The target is a putative pre-16S rRNA nuclease from Pseudomonadota.

Target sequence: MPEPAGTLLGIDFGLRTVGLAVGHHLTGSARPLEPIRYRDTDSLMEQLDDVLSQWRPALLVIGLPLGGDGDESDMSRRVRDFASRLAKRHDAIDIRFHDERLTSHAAAEHHASRRQQGRAKRRDAERLDSVAASLILESWMGEHP

Starting binder: MKTKEEILEELEDKLFKVMKKYAKLKKKLEENGDDEETKKEIEKIAEMMEFYEEKYKEELKKQ

Co-folded model of the target and the binder:
Amino acid sequence: MPEPAGTLLGIDFGLRTVGLAVGHHLTGSARPLEPIRYRDTDSLMEQLDDVLSQWRPALLVIGLPLGGDGDESDMSRRVRDFASRLAKRHDAIDIRFHDERLTSHAAAEHHASRRQQGRAKRRDAERLDSVAASLILESWMGEHP
Amino acid sequence: MKTKEEILEELEDKLFKVMKKYAKLKKKLEENGDDEETKKEIEKIAEMMEFYEEKYKEELKKQ
Repeated sequence: MPEPAGTLLGIDFGLRTVGLAVGHHLTGSARPLEPIRYRDTDSLMEQLDDVLSQWRPALLVIGLPLGGDGDESDMSRRVRDFASRLAKRHDAIDIRFHDERLTSHAAAEHHASRRQQGRAKRRDAERLDSVAASLILESWMGEHP
Repeated sequence: MKTKEEILEELEDKLFKVMKKYAKLKKKLEENGDDEETKKEIEKIAEMMEFYEEKYKEELKKQ
């Protein structure tokens, strides 16, 4: 049996909060997970260890918040540093960046429609910081069928 | 009668649950070594995953 190569993890890195989503490549669908709130890098990495152990993704997709013309921003440089630290810690997991300017309009509207219809669970209010991660991951999967 | 969207969403829910279970069983196997019961559970979960994936593809093809 092949490994379930369809499990992906989406990451929306922030200075106080990291948004997370799990995705299935065959379906192109992602679900927000409980975000990580942290005060230091060691605490962040320990909490990420637990998430990665729980889902064992084959691929991480990290949003890259480039400037409007594609230049690096202060935040995009922090994302690259975060990814470098994560790669050293988890060297068996492939890490990809996704330019956040590529997040599809259709993916954003799909999430908004589901929330309007009440299909999103009420506990998703605690996962609002992870909705961006799910959009990043769905956009990446749409570009890489 | 369920709509196409409702059926797809239910299949997605089942897939995510099975994905999490698969990861848990793989971890258990790594920690405990060659446990034949765990290997059989992994095979069953992989078969369930394939089943839900196939049902998802079939539902996508419907109008």

All structures and binding changes here are computed, with each variant judged by its modelled interface rather than by experiment.

What does E6A/E53D do to the starting binder?

Prediction: A large loss. Binder Glu6, in helix 1, only grazes target Arg119, while Glu53, in helix 2, hydrogen-bonds to target His24 and rests against Leu26. The shorter aspartate may not reach, but the variant cannot be placed reliably. The starting design remains the template.

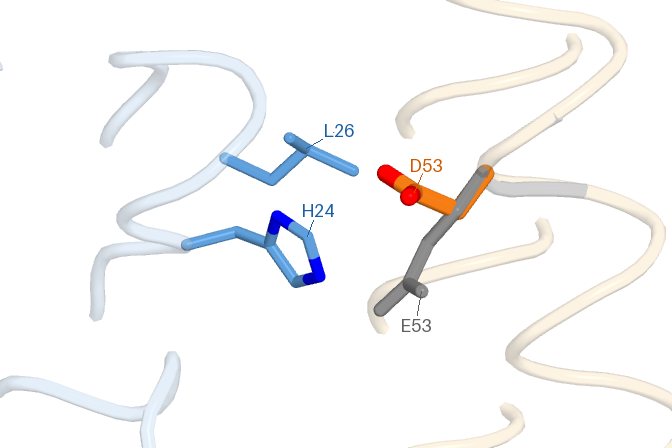
E53D overlaid on the earlier pose near target His24 and Leu26, with the old side chain gray, the new one orange and target residues blue. Throughout, dashed lines are the polar contacts of just the one model drawn; some don't hold up in repeat predictions, and the text doesn't count them.

How does Y22H/Y56W fare?

Prediction: The pair is computed to be strongly favorable and becomes the template. In helix 1, Tyr22 lies against target Pro4, whereas His22 finds no consistent partner. In helix 2, Trp56 keeps the tyrosine's contact with target Thr27. Its broader ring may cover that loop better, though neither mutation is tested alone.

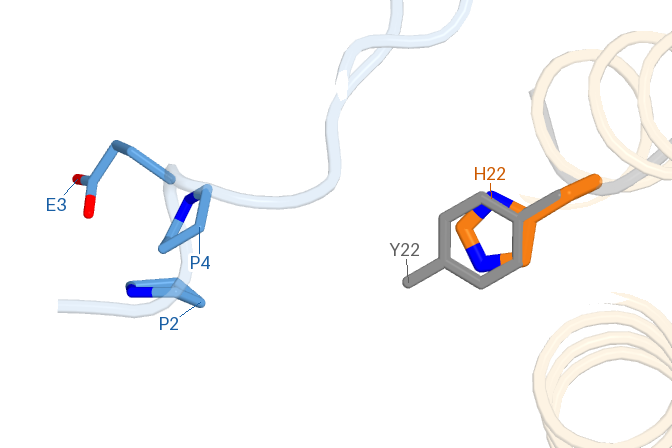
Y22H beside target Pro2, Glu3 and Pro4.

What happens with E12Y/E30Q, both in helix 1?

Prediction: This variant is predicted to be highly deleterious, with no dependable placement. The template's Glu12 touches target Thr27 and Ser29 and forms a salt bridge with Arg31; its Glu30 pairs with target Arg56. Losing both negative charges plausibly loosens the interface.

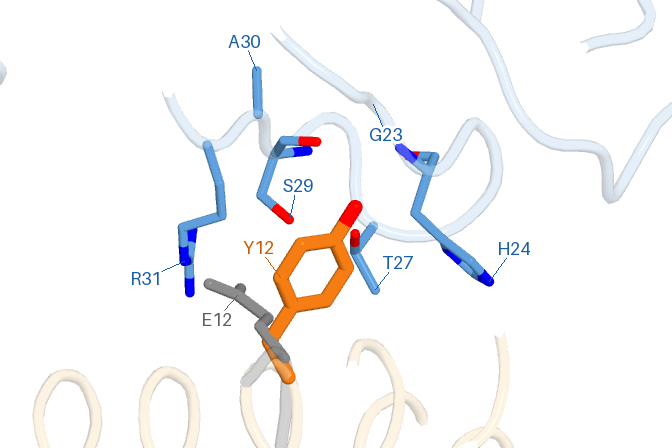
E12Y overlaid on the earlier pose near target Thr27, Ser29 and Arg31.

What about F16S/K20L, midway along helix 1?

Prediction: A large loss, leaving the binding mode uncertain. Binder Phe16 spreads across the target's strands, at Val22 to His24 and Ser29 to Arg31, and Lys20 leans on target Trp55. A small, polar serine probably cannot replace the ring, although Leu20 may share the blame.

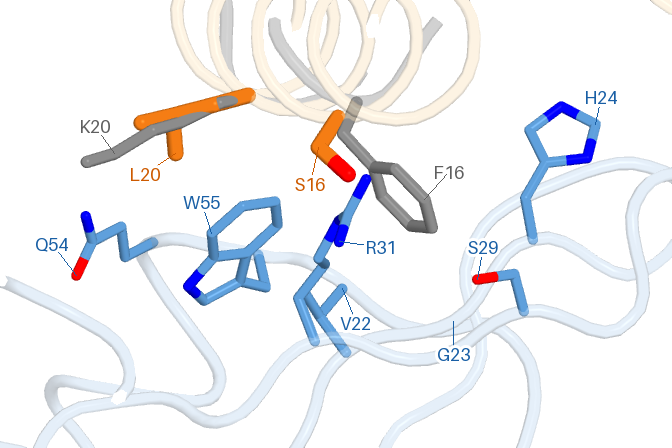
F16S/K20L near target Val22, His24, Arg31 and Trp55.

How does the template respond to K26T/E53P?

Prediction: The change is computed to be unfavorable. Thr26, in helix 1, still contacts target Arg56, as the lysine does. Pro53 touches target Leu26 and Thr27 but gives up the hydrogen bond to His24, and proline may also strain helix 2. Elsewhere, binder Glu12 loses its salt bridge to target Arg31.

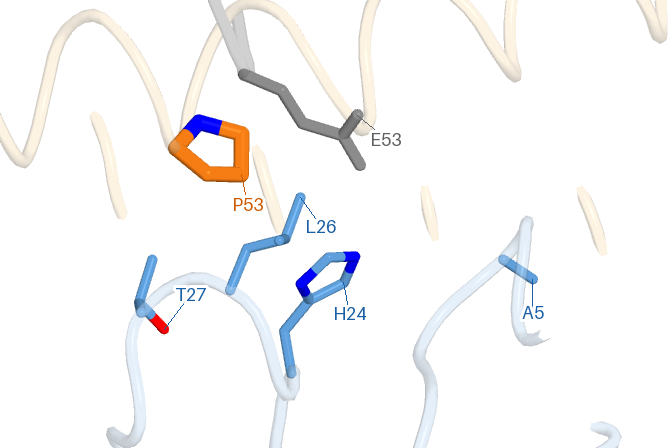
E53P with target His24, Leu26 and Thr27.

What follows from E12L/K20I?

Prediction: A large loss, with no trustworthy model of the complex. Leucine cannot reproduce Glu12's charge pairing with target Arg31, and the branched isoleucine may sit less well than lysine against target Trp55.

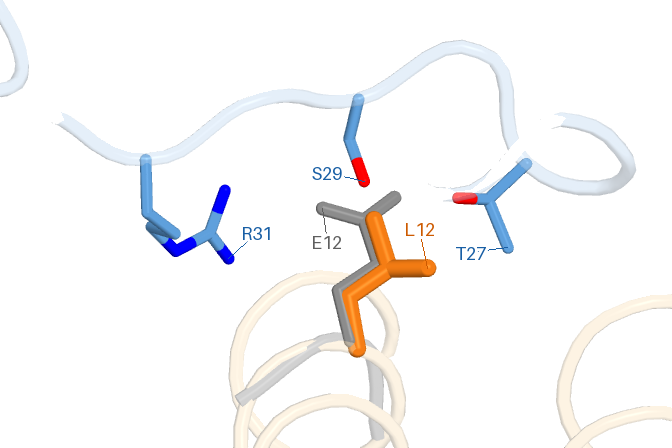
E12L overlaid on the earlier pose near target Thr27, Ser29 and Arg31.

And E12D/L15F?

Prediction: These mutations are computed to be very unfavorable, and the binder's position is unresolved. Aspartate keeps Glu12's charge but may fall short of target Arg31. Nearby in helix 1, Leu15 only brushes target His24 and Thr27, and phenylalanine could crowd that spot.

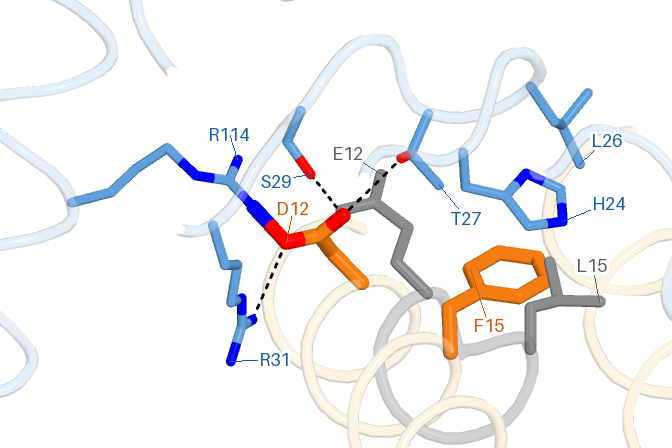
E12D/L15F near target His24, Thr27, Ser29 and Arg31.

What is the effect of K20V/W56Y?

Prediction: A large loss. Binder Val20 still meets target Trp55, and the restored Tyr56 touches target Leu26 and Thr27, so the local contacts explain little. Farther off, binder Glu12 loses target Ser29 and Arg31, and Phe16 loses target His24. The result is consistent with a preference for Trp56, but Val20 confounds the comparison.

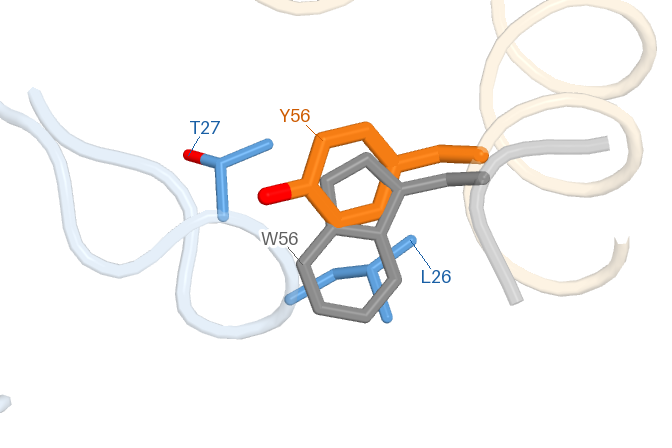
W56Y against target Leu26 and Thr27.

How does E12F/E30L compare with the template?

Prediction: It is predicted to be severely deleterious, and no reliable arrangement emerges. Hydrophobic side chains replace the glutamates that pair with target Arg31 and Arg56, probably leaving those arginines without suitable partners.

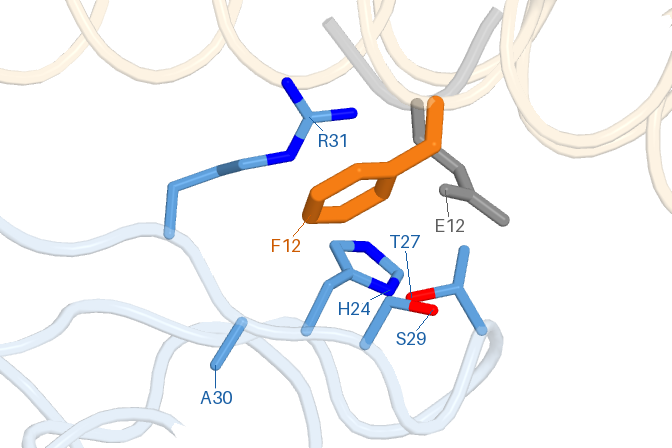
E12F near target Thr27, Ser29 and Arg31.

What does K20W/K26R do?

Prediction: A gain, and this variant becomes the template. Where Lys20 contacts only target Trp55, Trp20 also reaches Val22, Arg31 and Leu33. Leucine, isoleucine and valine here all appear in losing variants, suggesting that the patch suits a broad ring more than hydrophobicity alone.

Binder Arg26 stays beside target Arg56 despite their like charges, adds contacts with target Met1 and Gln54, and hydrogen-bonds to the backbone of Pro2. Either mutation could contribute.

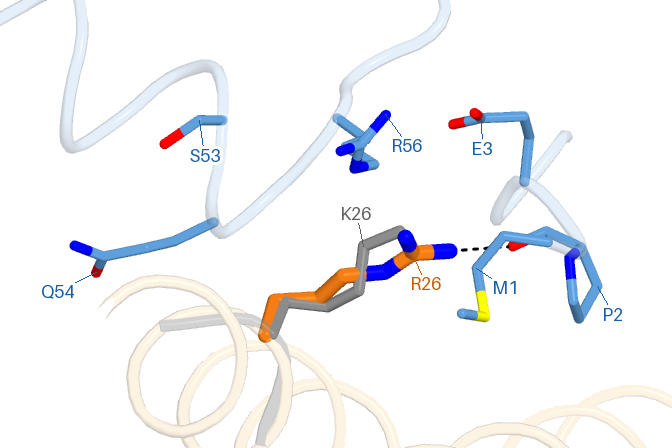
K26R among target Met1, Pro2, Gln54 and Arg56, with the old binder overlaid on the new pose.

What comes of E9K/K57R?

Prediction: The pair is predicted to be neutral, and the template is unchanged. In helix 1, Glu9 scarcely reaches target Gln117, while Lys9 puts a positive charge near target Arg31 at no evident net cost. In helix 2, Arg57 rests on target Leu26 just as the lysine does.

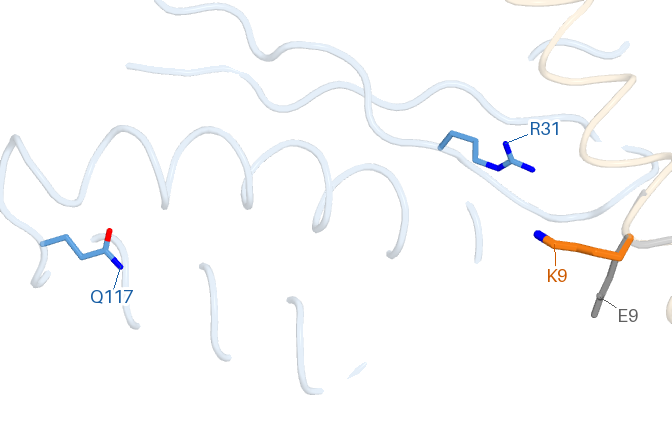
E9K near target Arg31 and Gln117.

What if the neighboring basic residues trade identities in R26K/K27R?

Prediction: A large loss. Binder Lys26 holds none of the arginine's contacts steadily, including the backbone hydrogen bond to target Pro2. Arg27 only skims target Asp50 and Gln54, whereas Lys27 sits against Gln54. Binder Glu12 also loses its bonds to target Ser29 and Arg31. Since the charges are unchanged, reach and hydrogen-bonding geometry seem to matter.

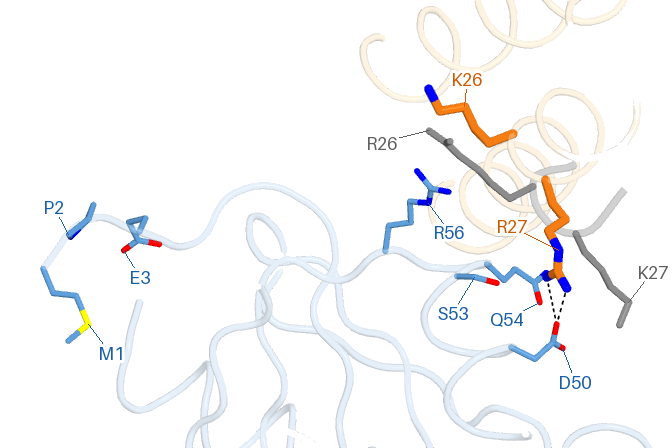
R26K/K27R near target Pro2, Asp50, Gln54 and Arg56.

How does E12V/K39W turn out?

Prediction: It is computed to be unfavorable. Binder Val12 keeps the contact with target Thr27 but forfeits the hydrogen bond to Ser29 and the salt bridges to Arg31 and Arg114. Trp39, in helix 2, touches target Met1 as the lysine does, while binder Arg26 loses its hold on Met1 and Pro2. The missing polar bonds are a likely cause.

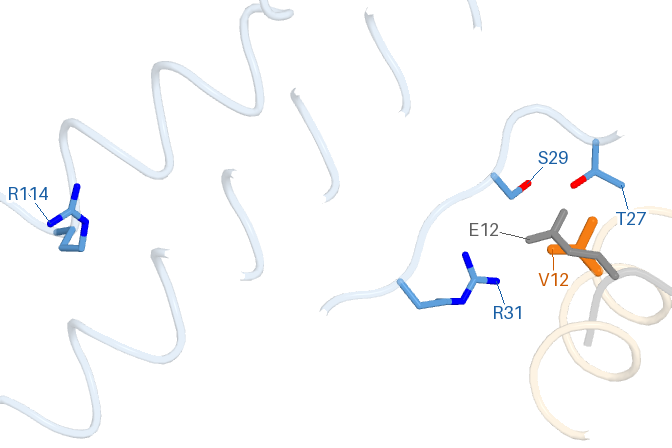
E12V with target Thr27, Ser29, Arg31 and Arg114.

What does F16L/R26D bring?

Prediction: A large loss, with no convincing placement. Leucine is hydrophobic but lacks the flat face that Phe16 lays over target Val22, Gly23, Ser29 and Arg31. Aspartate might complement target Arg56 in charge, yet it is short and cannot donate the arginine's hydrogen bond to target Pro2.

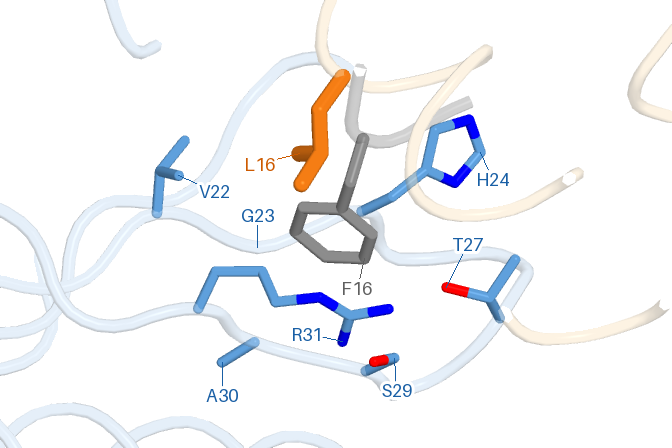
F16L over target Val22, Gly23, Ser29 and Arg31.

What happens under L15N/E53V?

Prediction: The variant is predicted to be strongly deleterious. Binder Leu15 now rests on target His24, and Glu53 hydrogen-bonds to it; Asn15 and Val53 make only glancing contact. Binder Trp20 also slips off target Val22 and Arg31. Loosening the grip on His24 from both helices may unsettle the wider interface.

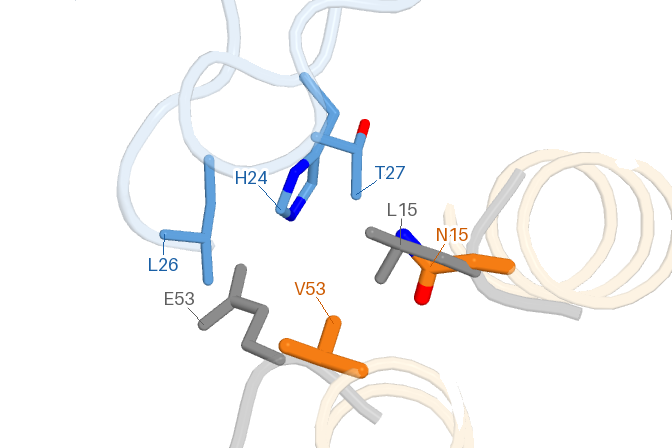
L15N/E53V around target His24, Leu26 and Thr27.

How does D13N/A46L fare?

Prediction: A gain, making this the new template. In helix 1, Asn13 replaces the aspartate's salt bridge to target Arg31 with a hydrogen bond. In helix 2, Leu46 extends the alanine's contact with target Pro2 to Pro4, plausibly because a larger nonpolar side chain covers the proline rings better. Binder Arg26 also gains a salt bridge to target Glu3, and His22 meets target Arg56. The credit cannot be divided between the mutations.

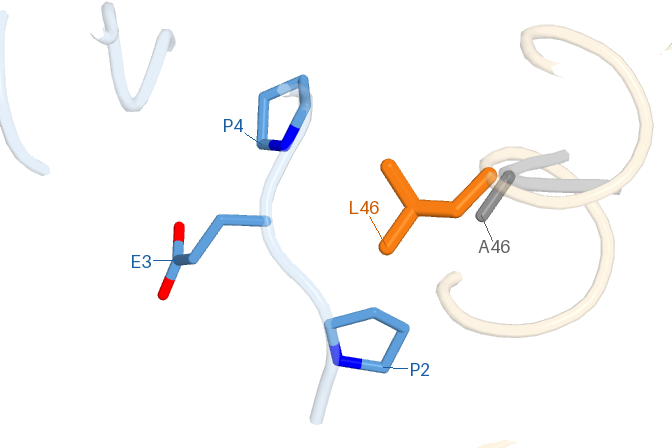
A46L against target Pro2, Glu3 and Pro4.

The best design overall carries D13N/K20W/Y22H/K26R/A46L/Y56W. It shows a large predicted gain over the start, and its interface is modelled with confidence.

Final binder: MKTKEEILEELENKLFKVMWKHAKLRKKLEENGDDEETKKEIEKILEMMEFYEEKWKEELKKQ

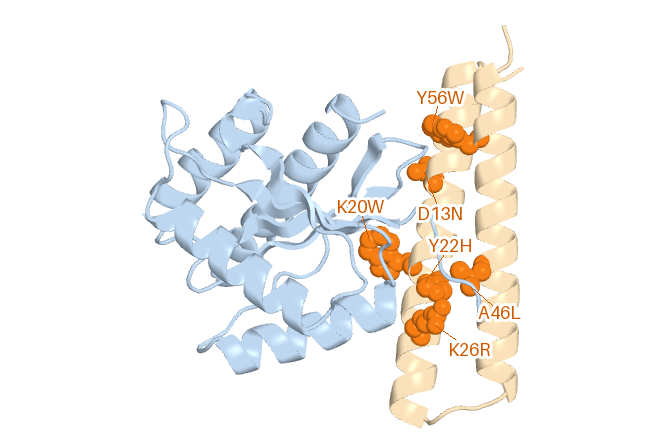
The whole final complex, with the target pale blue, the binder pale orange and the side chains that differ from the start as orange spheres.

Because the mutations come in pairs, the lessons for single positions are inferences. On helix 1, the predictions favor broad aromatic side chains at the center: Phe16 over the target's strands and Trp20 between target Val22, Leu33 and Trp55. Beside them, they favor Glu12 for target Ser29 and Arg31, with a hydrogen-bonding residue at 13 that need not be charged. Binder Leu15 supports target His24, and Arg26 reaches target Pro2 and Glu3.

On helix 2, they favor Leu46 against the target's N-terminal prolines, Glu53 bonded to target His24, and Trp56 on the target loop at Leu26 and Thr27. Binder positions 9 and 57 appear more tolerant.

The changes to avoid, by these predictions, are replacing binder Glu12 or Glu53, even with aspartate, shrinking Phe16, putting an aliphatic residue at 20, and exchanging Arg26 for a shorter side chain.